Side-chain swaps in a minibinder against a bacterial Clan AA aspartic protease

The target was a bacterial Clan AA aspartic protease.

Target sequence: MGHIFANIELSNPRKPELRPLAVTALADTGALMLCLPEDIALQLDLQTESLREVTVADGRSMTVPYVGPVKASFENRMCFVGTLLMGDEVLLGAVPMQDMDLQLSPGHQRVTVNPNSPNIPHARVKKNINQHSE

Starting binder sequence: SEENRELRIFLKMMERWEAQGDPTIAELRKAIDHGNKIEKVYGEKFSEEKRKELQAKKEYLERKLKEAEQ

Structure prediction before any mutation:
């Protein structure tokens, strides 16, 4: 009962002639990035831009391709993100969820857009600076 | 092996395509080019069984492209 999924659409904005791809992604705010299996990256014709070192659940480091850009969308939200090429399922991590202003619903049973800003995504764009002048 | 890994990735992509409806002409051309690249780069390393499987998929893609171009 702990897994939350989201239906998202993925596309390659460099290749608009390729169809967007609808997938069921595991929403996992413990993961940072959007992660894709290699067959999805091949289907979208995603290019490796660089390599990233990641730490996997068992503590090992590994090097994976960083690919993109990927356009990801959920309901009325979208983002452009770089993506890690790893694993055998689509992971919707914290970066794309924050970019699209998504959250886990009460009870953690589904992903929703932020209900306090349902039509336009909200983002914080300045650093909080604690200044005490007393 | 790398040749078998590359073939597996390609075949998995094609399986997903069959579940998603008709690919576009651009998608078919790209897949044919990728299948040709796999054969050019790895063709000598494939077993006869794997070579036949790749050839069958390439022929399938070429038939789909002809249908789409009508």
């Amino acid at each position: 009962m702990g897994h939350i999924f989201a239906n998202i659409e993925l596309s390659n904005p460099r290749k608009p002639e390729l169809r967007p791809l609808a997938v069921t992604a595991l929403a996992d705010t413990g993961a940072l990035m959007l992660c894709l299996p290699e067959d999805i990256a091949l289907q979208l014709d995603l290019q490796t831009e660089s390599l990233r070192e990641v730490t996997v659940a068992d503590g090992r480091s590994m090097t994976v391709p960083y690919v993109g850009p990927v356009k990801a969308s959920f309901e009325n939200r979208m983002c452009f993100v770089g993506t890690l090429l790893m694993g055998d399922e689509v992971l919707l991590g914290a970066v794309p969820m924050q970019d699209m202003d998504l959250q886990l619903s009460p009870g953690h049973q589904r992903v929703t857009v932020n209900p306090n800003s349902p039509n336009i995504p909200h983002a914080r764009v300045k650093k909080n600076i604690n200044q005490h002048s007393e | 092996s790398e040749e078998n890994r590359e073939l597996r990735i390609f075949l998995k992509m094609m399986e997903r395509w069959e579940a998603q409806g008709d690919p576009t002409i651009a998608e078919l051309r790209k897949a044919i080019d990728h299948g040709n690249k796999i054969e050019k780069v790895y063709g000598e390393k494939f077993s006869e069984e794997k070579r036949k499987e790749l050839q069958a998929k390439k022929e399938y893609l070429e038939r789909k492209l002809k249908e789409a171009e009508q």

All structures and shifts in binding described here came from computation, and none from experiment.

1. The first step, A26R, lowered predicted affinity relative to the starting binder, which served as the template. A26, in the binder's second helix, lay against E17 in a target loop. Arginine kept that contact but formed no salt bridge with the glutamate, and binder T24 lost its packing on target R19. The longer side chain may have disturbed the local fit without earning anything from its charge.

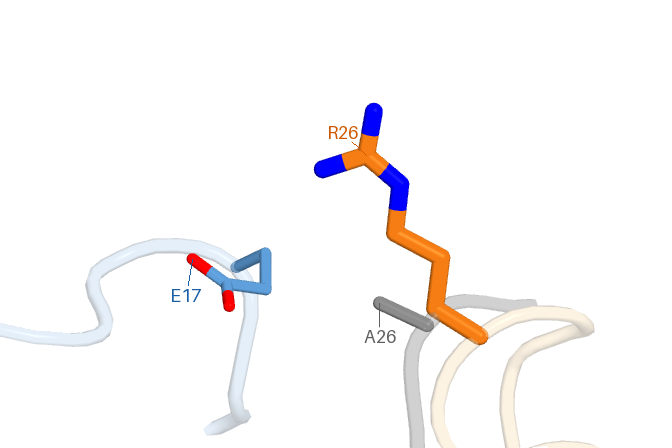
A26R beside target E17, with the old side chain in gray, the new one in orange and target residues in blue. The close-ups each come from a single predicted structure, whose polar contacts are dashed; the text counts only contacts that most of the models share.

2. G21E was predicted to be deleterious. In the loop between the binder's first two helices, G21 only grazed target R19. Glutamate hydrogen-bonded to R19 through its backbone, and binder F10 settled against target L42, but binder Q20 lost its own backbone bond to R19. One bond had replaced another, and the new acid found no salt bridge.

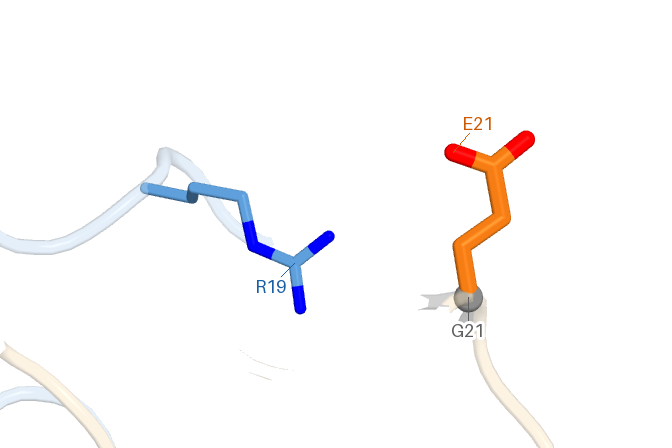
G21E with target R19.

3. With M13L, predicted affinity was much lower. M13, in the binder's first helix, rested on L42 and Q43 of a target helix. Leucine touched the same pair, and the only loss was binder E27's contact with target L18. That hardly explained so large a drop, though a branched side chain may have fitted less well than flexible methionine.

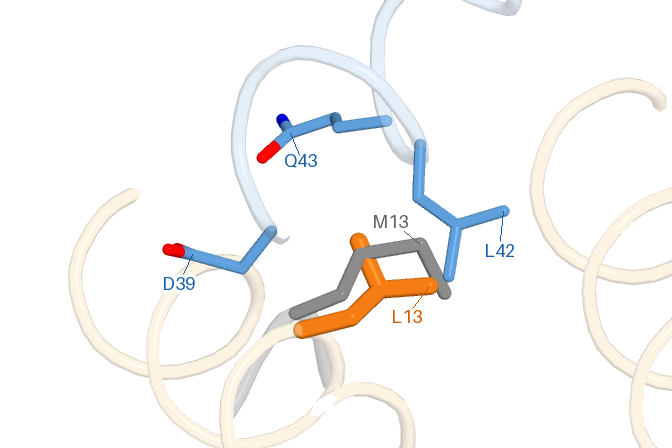
M13L with target D39, L42 and Q43.

4. D22Y was predicted to be roughly neutral, and the template was retained. This binder loop residue hydrogen-bonded to target R19 through its backbone both before and after the swap. A main-chain bond needs no particular side chain, which probably explained why an aromatic ring could stand in for an acid.

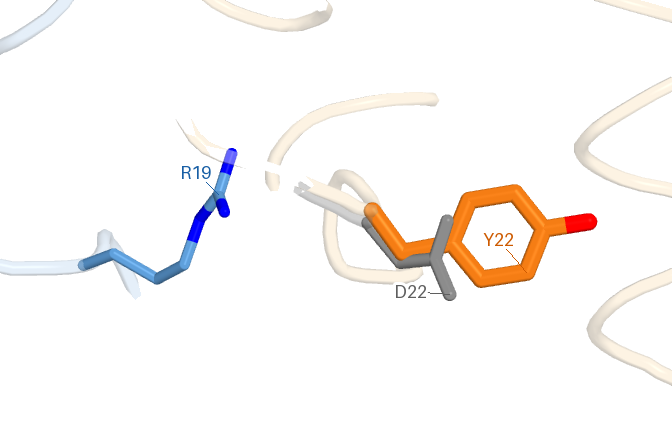
D22Y with target R19.

5. G21A was inferior to the template by the score. Like glutamate, alanine turned a glancing contact with target R19 into a backbone hydrogen bond, while binder Q20 lost its equivalent bond. Since even a methyl group did this, the loop probably relied on the conformational freedom of glycine.

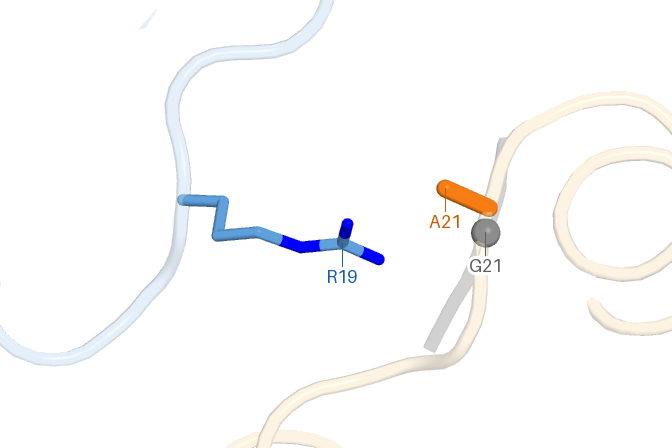
G21A with target R19.

6. The swap K12A was expected to reduce affinity. From the binder's first helix, K12 both touched target D39 and formed a salt bridge with it, whereas alanine could only touch it. Binder Q20 gained a hydrogen bond to the backbone of target A22, and binder K30 left target L18. Loss of the charge pair was the likeliest cause.

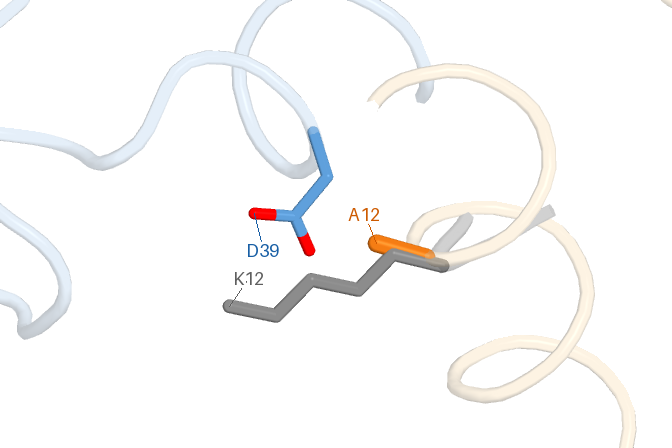
K12A with target D39.

7. E27K was predicted to be strongly deleterious. E27, in the binder's second helix, lay against target L18 and R19, holding R19 by both a salt bridge and a hydrogen bond to its backbone. The lysine variant could not be placed reliably on the target, so its contacts were unknown. Repulsion between lysine and arginine was a plausible reason.

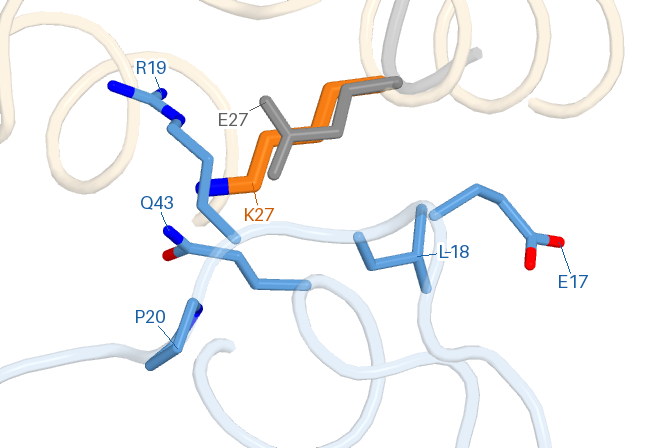
The E27K variant overlaid on the template's pose, with target E17, L18, R19, P20 and Q43.

8. Q20M left predicted affinity about the same and was not adopted. At the end of the binder's first helix, Q20 made a backbone hydrogen bond to target R19, touched L21 and hydrogen-bonded to Q43. Methionine kept the first two interactions and lost the third, but added packing against R19. The extra nonpolar contact may have offset the missing bond.

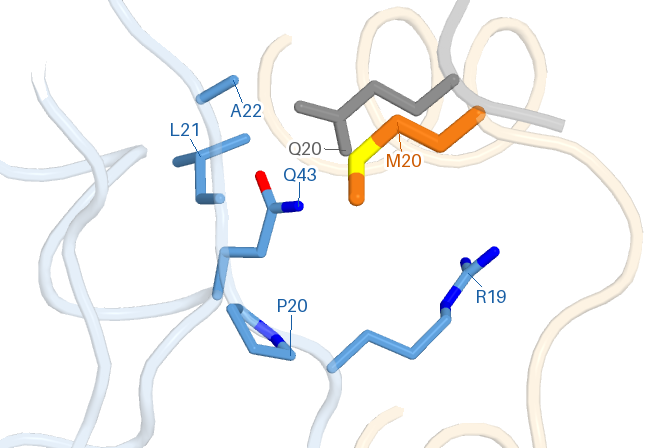
Q20M among target R19, P20, L21, A22 and Q43.

9. Q20H was far inferior by the score. Histidine also preserved the backbone bond to target R19 and the contact with L21, and also lost the bond to Q43. Unlike methionine, it gained nothing in exchange. The comparison suggested that this position suited a flexible, unbranched side chain better than a rigid ring.

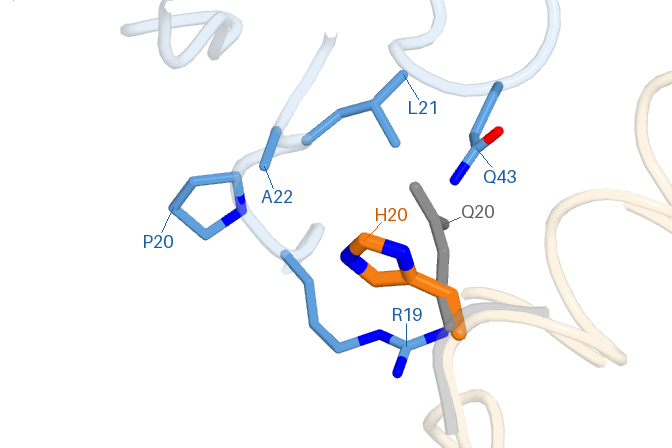
Q20H among target R19, P20, L21, A22 and Q43.

10. W17T was expected to enhance affinity, and this variant became the template. The tryptophan, in the binder's first helix, had leaned on target Q43. Threonine instead made a backbone hydrogen bond to target R19, and binder R16 took up contact with Q43. Binder D22 lost its bond to R19, and binder E27 its contact with target L18. Removing the bulky ring may have let the helix seat more favorably.

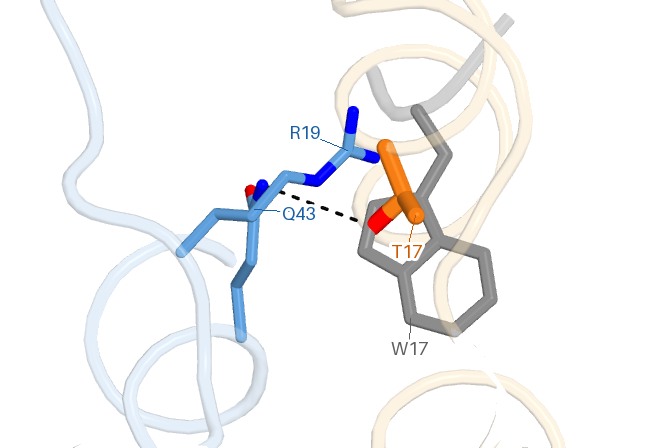
W17T with target R19 and Q43.

11. Predicted affinity fell sharply with M13V. Valine touched target D39 and Q43 but no longer reached L42. Binder Q20 lost its bond to Q43 and binder K30 its contact with target L18, although binder G21 and D22 gained backbone bonds to target R19. With both leucine and valine faring badly, methionine's long, unbranched shape seemed to matter more than hydrophobicity alone.

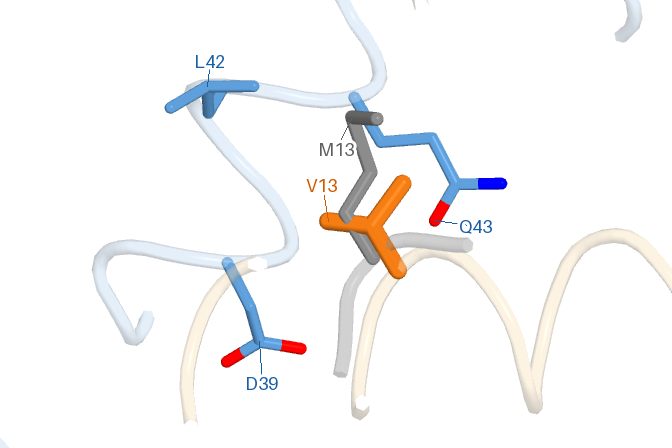
M13V with target D39, L42 and Q43.

12. D33K was expected to reduce affinity greatly. D33, in the binder's second helix, had no consistent contact with the target, yet the lysine variant yielded no trustworthy bound arrangement. Direct contacts offered no explanation. Reversing the charge might have upset interactions within the binder itself.

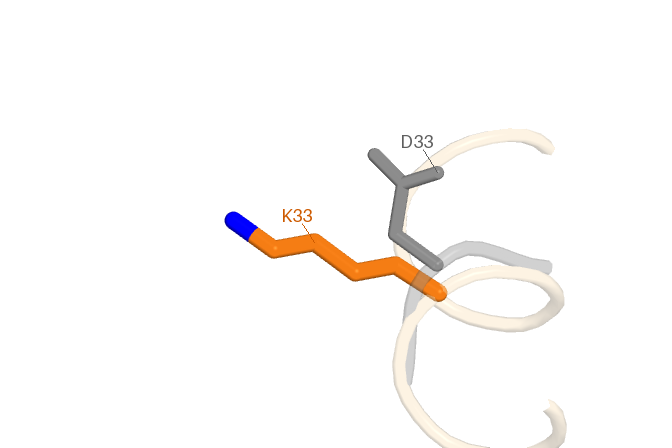
The D33K variant overlaid on the template's pose, with no target residue near enough to be drawn.

13. For F10V, predicted affinity was far lower. Both side chains only brushed target L42 from the binder's first helix, but the surroundings shifted. Binder T17 and Q20 lost their backbone bonds to target R19, and binder K30 its bond to the backbone of L42. Binder I9, Q20 and G21 gained contacts with target L42, L21 and R19, respectively. The phenyl ring may have supported the binder's own packing and so positioned other residues.

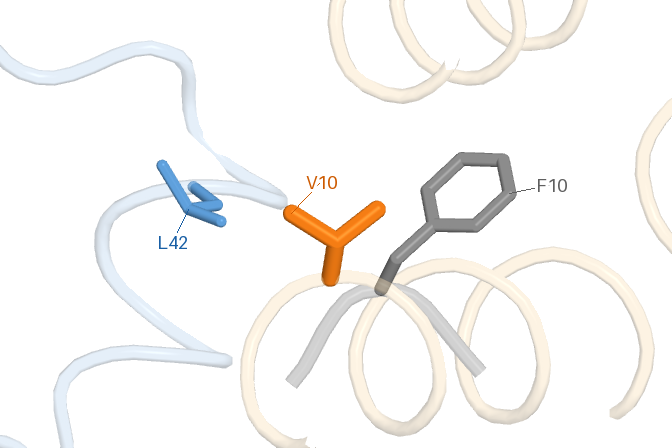
F10V with target L42.

14. I9H was predicted to be highly deleterious. In the binder's first helix, I9 lay across target E38 and D39. Histidine touched E38 and hydrogen-bonded to it but abandoned D39, while binder Q20 gained contact with target L21. Aliphatic coverage of this helix was apparently worth more than an added polar bond, despite the acidic neighbors.

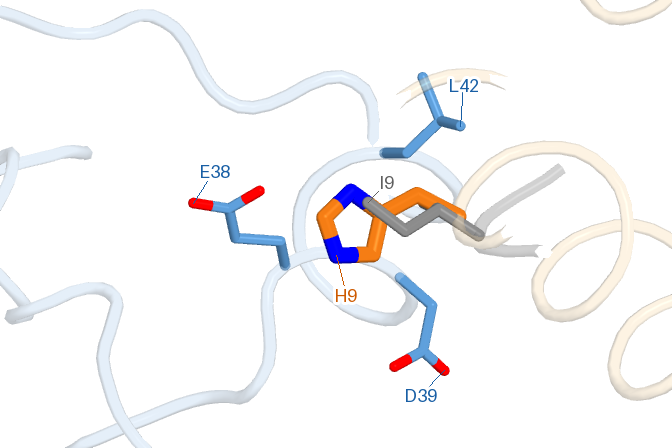
I9H with target E38, D39 and L42.

15. By the score, H34F was markedly inferior. Either ring rested on target L42 from the binder's second helix. Farther away, backbone bonds to target R19 passed from binder T17 and Q20 to G21 and D22. These changes did not clearly account for the penalty, though histidine's polar ring may have suited a site near target D45 and exposed backbone.

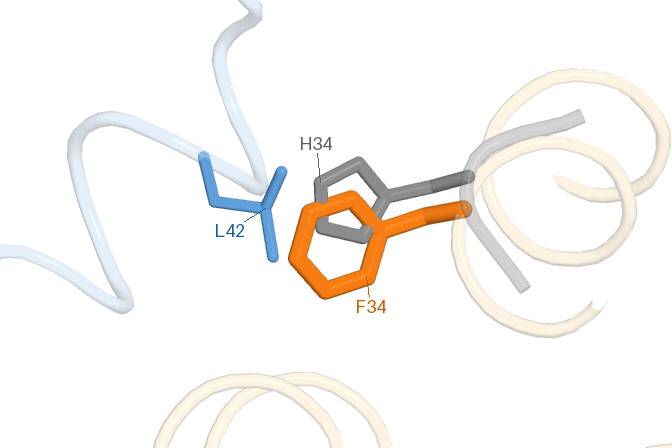
H34F with target L42.

16. E27G was expected to reduce affinity. Glycine gave up the salt bridge, hydrogen bond and packing with target R19, and merely skimmed L18. Binder T17 lost its bond to R19, and binder Q20 its bonds to target P20 and Q43. New contacts from binder I9 to target L42 and binder D22 to R19 did not make up the deficit. Together with E27K, this suggested that R19 needed its acidic partner.

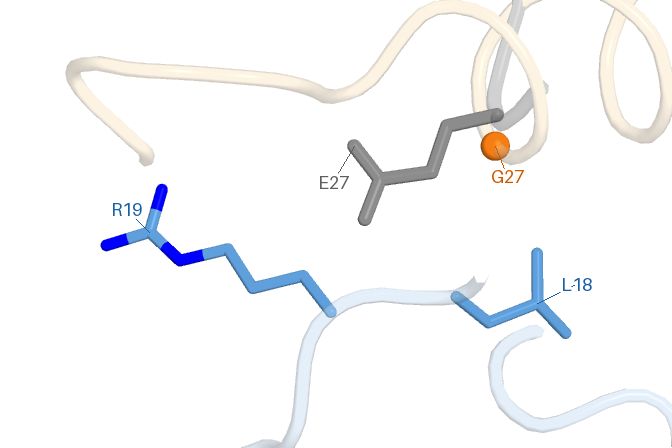
E27G with target L18 and R19.

17. K30N was predicted to be beneficial and became the template. In the binder's second helix, K30 had touched target L18 and D45 and hydrogen-bonded to the backbone of L42. Asparagine left L18, stayed against D45 and bonded to the backbones of both L42 and Q43. Binder I9 also gained contact with L42, M13 with target D39, and G21 a backbone bond to target R19. The short amide probably capped the end of the target helix, where carbonyls lack helical partners.

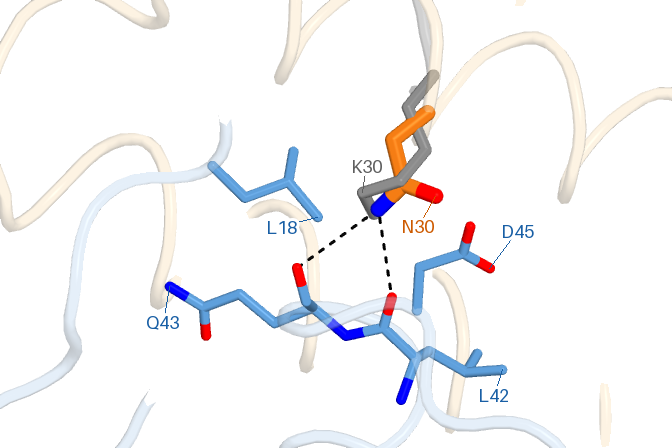
K30N with target L18, L42, Q43 and D45.

The best design overall carried W17T/K30N. It was far superior to the starting binder by the score, and its interface was predicted with confidence.

Final binder sequence: SEENRELRIFLKMMERTEAQGDPTIAELRNAIDHGNKIEKVYGEKFSEEKRKELQAKKEYLERKLKEAEQ

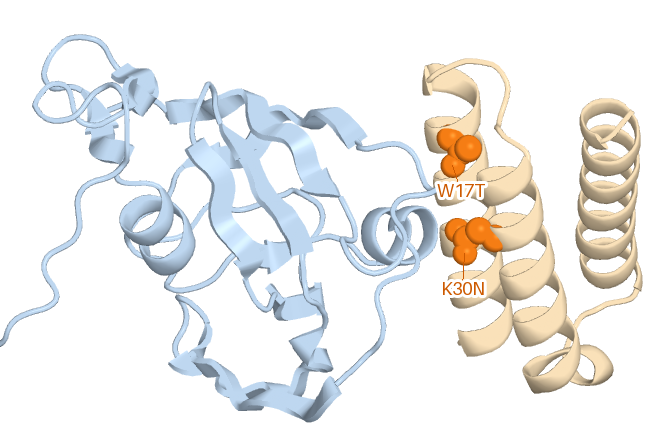
The final complex, with the target in pale blue, the binder in pale orange and the side chains that differ from the start as orange spheres.

The predictions favored a binder that held two neighboring parts of the target. Along the target helix from E38 to Q43, they favored aliphatic I9 and long, unbranched M13 for packing, and a positive charge at binder position 12 facing D39. Binder R5 and R16 formed further salt bridges with target E38 and D39, although neither was varied. At the end of that helix, the preferred binder residues were a short amide at 30, bonding to the target backbone, and histidine at 34, which in the final model hydrogen-bonded to target D45 and the backbone of L42.

At the target loop around R19, the predictions favored an acid at binder position 27, threonine over tryptophan at 17, and glycine at 21, with backbone groups supplying much of the hydrogen bonding. Binder position 20 accepted glutamine or methionine, and 22 tolerated tyrosine. The predictions went against branching at binder position 13, histidine at 9 or 20, phenylalanine at 34, arginine at 26, and removal or reversal of the charge at 27. They also favored keeping binder F10 and D33, whose replacement was costly even though they had little or no contact with the target.